Design review of a minibinder against a Dactylosporangium PASTA domain-containing protein

An arginine on one of the target's strands stood out at this site, because the starting binder met it with an aspartate, an aromatic ring and an arginine of its own. Further arginines and several acidic residues lay across the same strands, bordered by loops carrying proline, leucine and alanine. The target was a PASTA domain-containing protein from Dactylosporangium, possibly just one domain of it, and the binder was a 94-residue miniprotein. All structures and binding effects described here were inferred by computation, and none was observed in an experiment.

Target sequence: MVLAVGLSAGCTTDPRKATRKVDDAVATALGIPVAELAAAGVRSDPGSMPIPCLDACPTAQVELPARGGDRADWLPLPVLERLVAAGYAVEATQEPFGAPSPGPAGTDDVAACRRVLPAGGSCTLRKQVLIRLQVYGDTFGIRADGG

Starting binder: GDRELLIEIGKAIVEIAKEIDPNAEIKVKIRESESGDLRLNIYIKQEDDERIAEIYIDIEIFTSFLGKRYLNIYVTYDDGKRRLYPFIRIPLPN

That arginine was the target's Arg143, and its neighbours on the binder were Asp58, Tyr74 and Arg39. The binder's strands supplied most of the starting interface, with loop residues at its margins. Each variant was built on and compared with the best design up to that point, called the reference, which at first was the starting binder.

Variant 1. With Y74E swapped in, the design was predicted to be a far weaker binder. Tyr74, on the binder's fourth strand, had rested against the target's Arg132 and Arg143. Glutamate might seem a natural partner for arginines, but the variant could not be placed on the target with any confidence. An aromatic ring offers a broad face on which an arginine's flat guanidinium group can lie, and a negative charge was apparently no substitute. Tyr74 was retained.

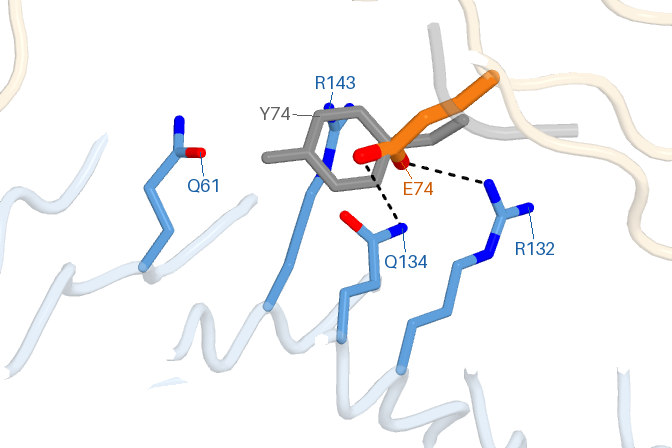
Y74E is shown near the target's Arg132 and Arg143, with the old side chain in gray, the new one in orange and target residues in blue. Only one of the repeated predictions is pictured each time, with dashes for its possible hydrogen bonds; the description keeps to bonds found in a majority of the models.

Variant 2. For L84F, the predicted change in binding was a decrease. Leu84, in a binder loop, had only grazed the target's Gln94, whereas phenylalanine reached Leu130, Arg132 and Asp145. The binder also shifted on the target, and its Ser33 came away from the target's Asp45. The larger ring may have found room only by disturbing the fit elsewhere. The change was dropped.

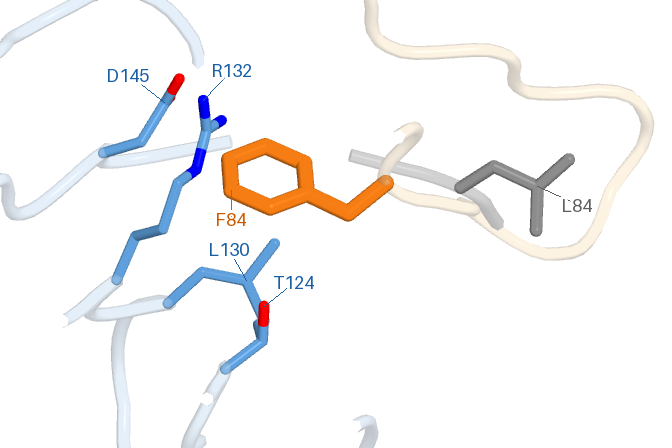
L84F is shown by the target's Leu130, Arg132 and Asp145, with the old binder laid onto the new pose.

Variant 3. Adding Y85M to the binder was expected to make binding weaker. Tyr85, in the same loop, had lain against the target's Ala112 and Leu130; methionine kept Leu130 and exchanged Ala112 for Thr124. Elsewhere, the binder's Leu66 and Tyr70 met the target's Asp138 and Tyr136 respectively, and its Phe87 gained a backbone hydrogen bond to the target's Gln94. These gains did not account for the decline, though a flexible methionine may have filled the patch less well than a rigid ring. Tyr85 stayed.

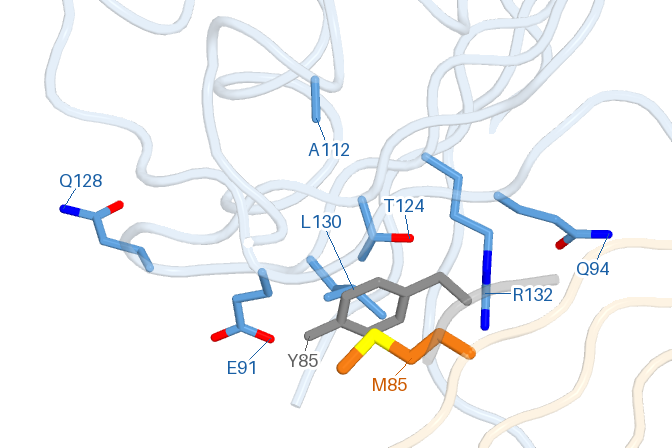
Y85M is shown among target residues including Ala112, Thr124 and Leu130.

Variant 4. What V75E did to predicted binding was weaken it sharply. Val75, on the fourth strand, had hydrogen-bonded through its backbone to the target's Arg132, and the variant yielded no reliable bound arrangement. Glutamate has the same backbone groups, so the cause was probably indirect. Valine favors strands, and a charged replacement may have unsettled the strand or its packing within the binder. The reference was unchanged.

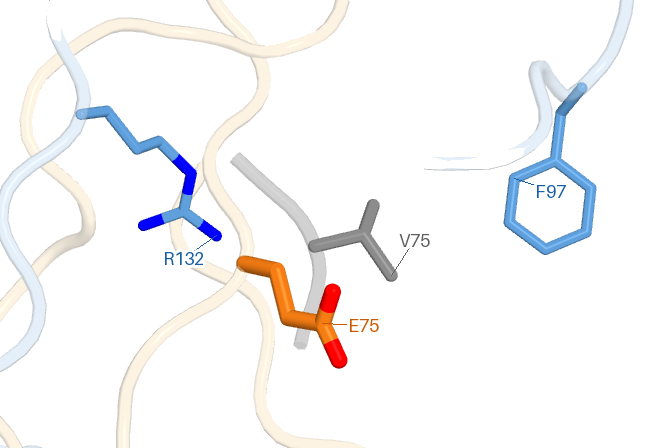
V75E is shown near the target's Phe97 and Arg132, with the variant laid onto the earlier design's pose.

Variant 5. Swapping in P86T left a weaker binder in the prediction. The binder's Pro86, a loop residue, had brushed the target's Gln94 and Arg132, while threonine brushed only Gln94. The binder's Ser35 gained contact with the target's Arg43, and its Arg83 formed a salt bridge with the target's Glu91, but the backbone bond from Val75 to Arg132 disappeared. Proline's rigidity may have helped to position that nearby strand. The change was set aside.

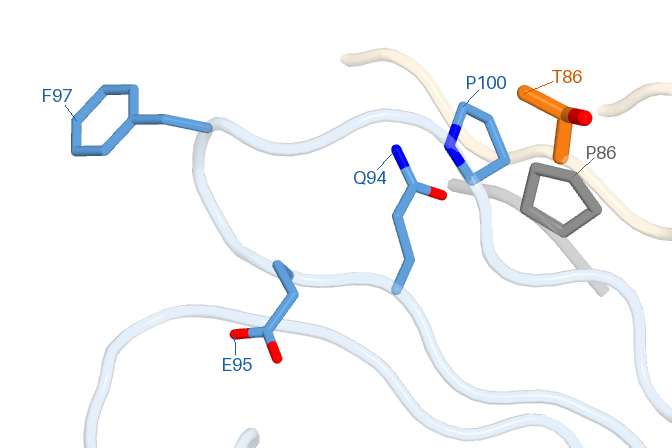
P86T is shown beside the target's Gln94, Glu95, Phe97 and Pro100.

Variant 6. The computed change in binding for S35D was an increase. Ser35, in the loop between the binder's first and second strands, had scarcely reached the target's Arg43, and aspartate settled against it. A negative side chain plausibly suited that positive neighbour, although the contact was not modelled as a salt bridge. The binder's Tyr56 also met the target's Leu54, and the backbone of its Phe87 bonded to the target's Gln94. This variant became the reference.

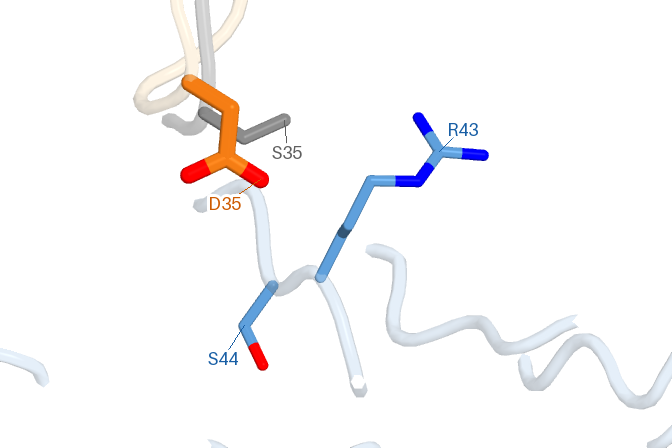
S35D is shown next to the target's Arg43 and Ser44.

Variant 7. Adding E34P was predicted to make binding tighter. The binder's Glu34, in the same loop, had made a backbone hydrogen bond to the target's Asp45 and leaned on Pro46. Proline lost the bond but lay against both residues. It may have stiffened the loop in a suitable shape, and it removed a negative charge near Asp45. The binder's Tyr85 gained contact with the target's Glu91, its Ser33 left Asp45, and its Arg39 no longer sat close to the like-charged Arg43 of the target. E34P was carried forward alongside S35D.

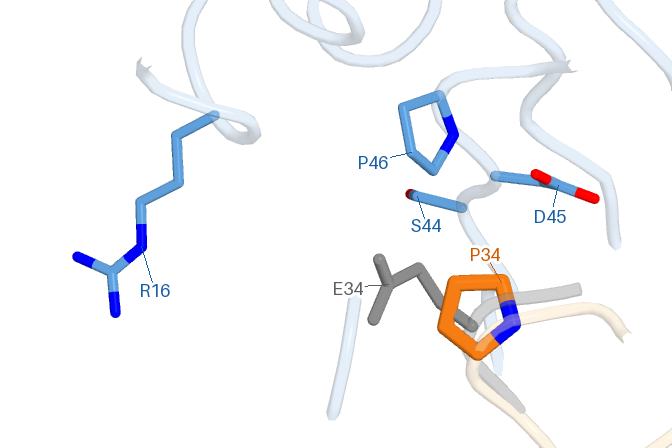
E34P is shown by the target's Ser44, Asp45 and Pro46.

Variant 8. The modelled effect of D35K/F65W/P91W was to weaken binding. Lysine at binder position 35 lost the contact that aspartate had made with the target's Arg43, as might be expected between positive charges. In another binder loop, Trp65 kept the contacts of Phe65 with the target's Leu64 and Pro65 but lost Thr139. On the fifth strand, Pro91 had just touched the target's Tyr136, and tryptophan found no lasting partner. A new salt bridge from the binder's Lys29 to the target's Asp55 did not make up the difference. The loss could not be assigned to any single change, and none was kept.

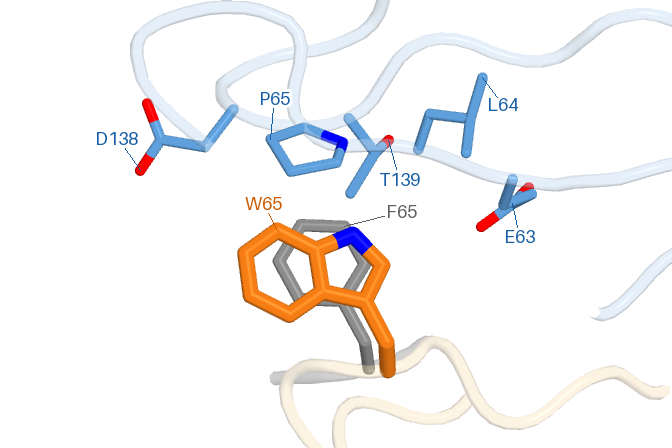
F65W is shown near the target's Leu64, Pro65 and Thr139.

Variant 9. With E60P swapped in, the design ended up a much weaker binder by prediction. Glu60, on the binder's third strand, had formed a salt bridge with the target's Arg43 and a hydrogen bond with Gln61. With proline, no dependable complex emerged. Besides lacking a polar side chain, proline has no backbone NH and fits poorly within a sheet, so it may have distorted the strand itself. The reference kept Glu60.

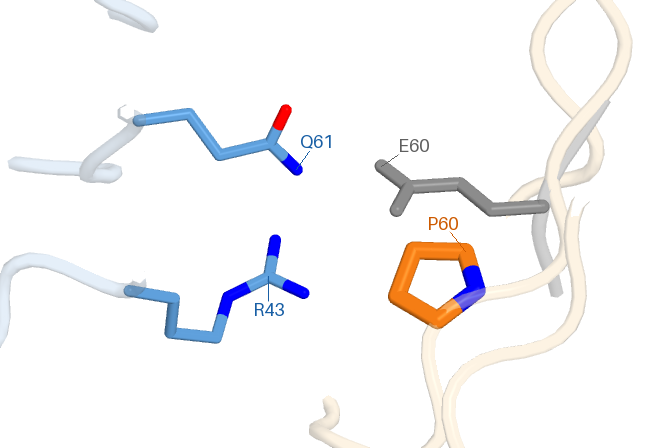
E60P is shown near the target's Arg43 and Gln61, with the variant laid onto the earlier design's pose.

Variant 10. For N41H/E60Q/Y74F, the expected change in binding was an increase. Asn41, on the binder's second strand, had no consistent target contact in the reference, while histidine hydrogen-bonded to the backbone of the target's Asp55 and rested on Ala56. The binder's Gln60 kept the hydrogen bond to the target's Gln61 but gave up the salt bridge with Arg43, which was evidently dispensable in this combination. Its Phe74 stayed against the target's Arg132 and Arg143, losing the contact that tyrosine had by then made with Gln134. The changes arrived together, so none could be credited alone, and all three entered the reference.

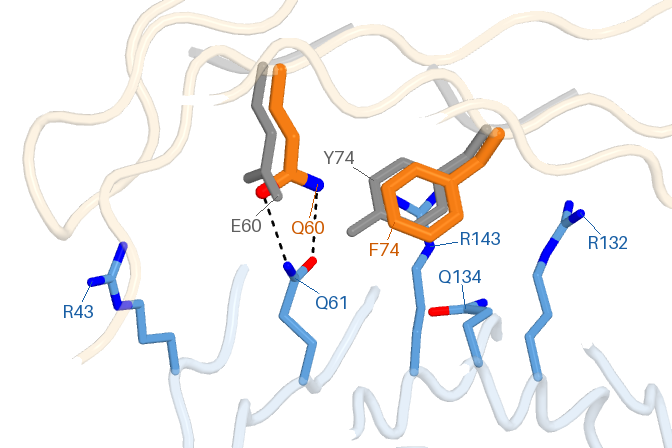
Y74F/E60Q is shown with the target's Arg43, Gln61, Arg132, Gln134 and Arg143.

Variant 11. Adding F74Y made essentially no difference to predicted binding. The restored tyrosine lay against the target's Arg132 and Arg143 just as phenylalanine had, so the hydroxyl seemed to matter little. This suggested that the preceding gain came from N41H, E60Q or the pair. The reference kept Phe74.

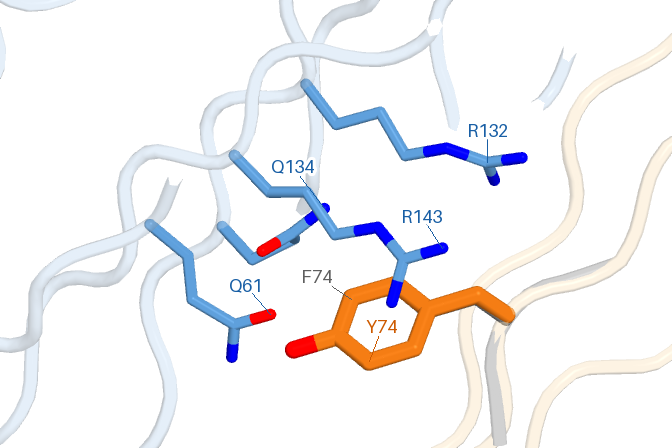
F74Y is shown beside the target's Arg132, Gln134 and Arg143.

Variant 12. What N72I did to computed binding was weaken it greatly. On the binder's fourth strand, asparagine and isoleucine alike made only glancing contact with the target's Glu63, but the binder moved. Its Tyr85 lost a hydrogen bond to the target's Glu91 and contact with Thr124. Its Phe87 met the target's Arg132, and its Arg83 drew away from the like-charged Arg126, neither enough to compensate. A branched, nonpolar side chain may have fitted poorly in these polar surroundings, though the local contact did not reveal why. Asn72 remained.

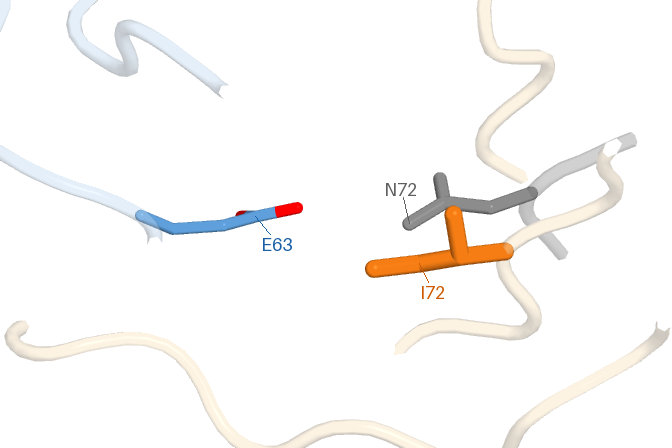
N72I is shown near the target's Glu63.

Variant 13. Swapping in F74L gave a far weaker binder in the model. Leucine still touched the target's Arg132 and Arg143, so the identity of the partners did not explain the loss. The series at this binder position was more informative: tyrosine and phenylalanine were interchangeable, while glutamate and leucine both fared badly. The likely requirement was a flat aromatic face against the arginines. Phe74 was retained.

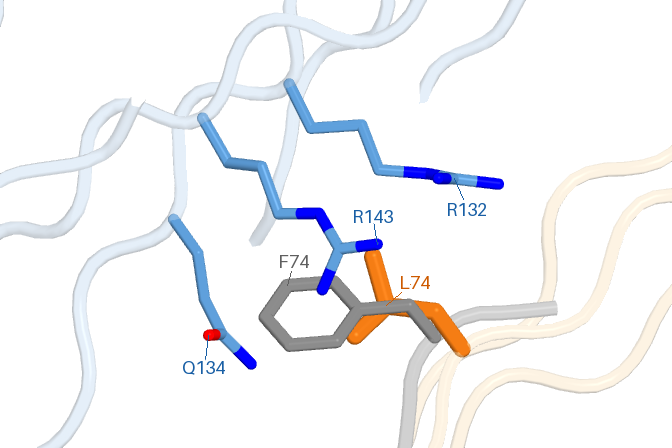
F74L is shown with the target's Arg132, Gln134 and Arg143.

Variant 14. The predicted change in binding for Y56F was a decrease. Tyr56, on the binder's third strand, had lain along the target loop of Leu54, Asp55 and Ala56, whereas phenylalanine held no stable contact. Unlike at position 74, the hydroxyl appeared to matter, perhaps by extending the ring's reach or suiting the loop's polar groups, although no specific hydrogen bond was identified. The change was not kept.

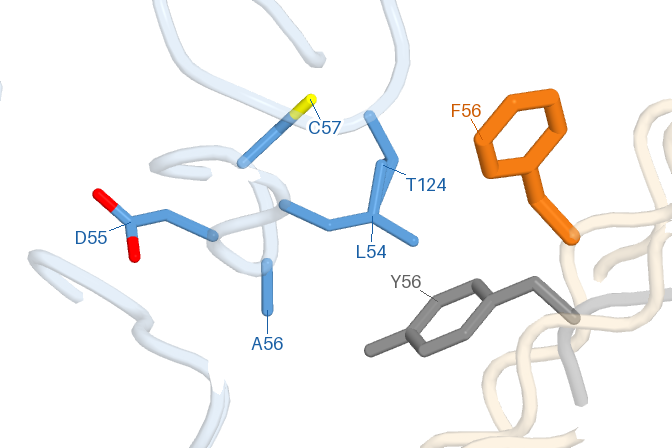
Y56F is shown near the target's Leu54, Asp55 and Ala56.

Variant 15. Adding F62M was expected to leave binding about the same. Phenylalanine and methionine, on the binder's third strand, each rested against the target's Glu63. The position seemed to accept nonpolar bulk with or without a ring. The reference kept Phe62.

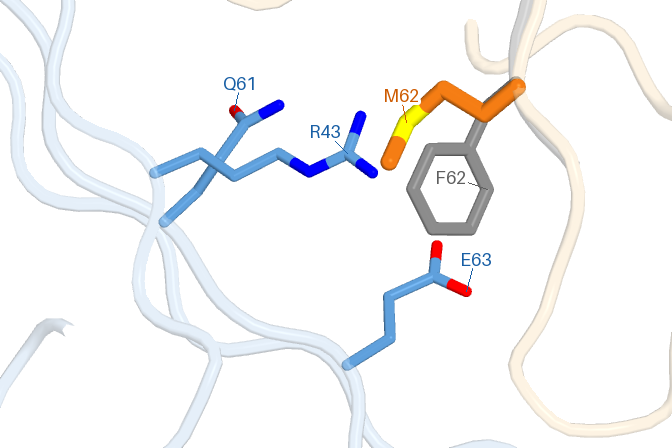
F62M is shown near the target's Gln61 and Glu63.

The best design overall was variant 10, which carried E34P/S35D/N41H/E60Q/Y74F. It was predicted to bind far better than the starting binder, and its interface was modelled with confidence.

Final binder: GDRELLIEIGKAIVEIAKEIDPNAEIKVKIRESPDGDLRLHIYIKQEDDERIAEIYIDIQIFTSFLGKRYLNIFVTYDDGKRRLYPFIRIPLPN

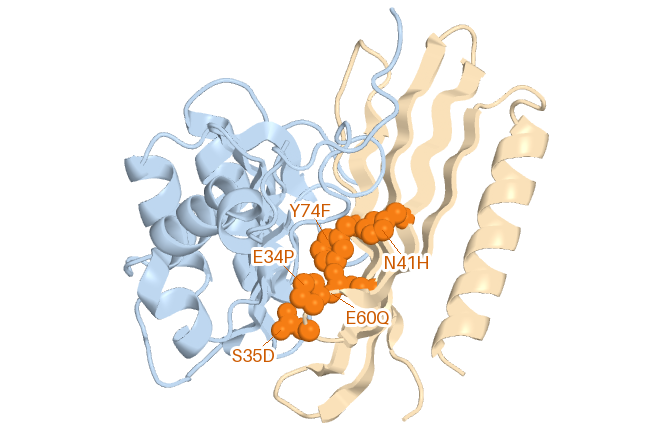
The whole final complex is shown with the target in pale blue, the binder in pale orange and the side chains that differ from the start as orange spheres.

Against this target, the predictions favored an aromatic ring at binder position 74, either phenylalanine or tyrosine, lying on the target's Arg132 and Arg143. Around it, the binder's Asp58 paired with Arg143, and its Thr76 and the backbone of its Val75 bonded to Arg132. Near the target's Arg43, Asp45 and Pro46, they favored a loop with proline at 34 and aspartate at 35. The target's Leu54 to Ala56 loop was best met by tyrosine at 56, with histidine at 41 favored as part of a combination that also put glutamine at 60, facing the target's Gln61. Tyrosine at 85 suited the patch around the target's Glu91, Thr124 and Leu130, while position 62 accepted phenylalanine or methionine. The binder's Arg31, Asp37 and Arg89 kept salt bridges to the target's Asp45, Arg43 and Glu63 respectively, but were never varied.

The predictions most strongly disfavored glutamate or leucine at binder position 74, glutamate at 75, proline at 60 and isoleucine at 72. They also went against phenylalanine at 56 or 84, methionine at 85 and threonine at 86. New contacts alone were a poor guide, and the favored designs kept the binder's strand contacts largely in place while matching the shape and charge of the target's surface.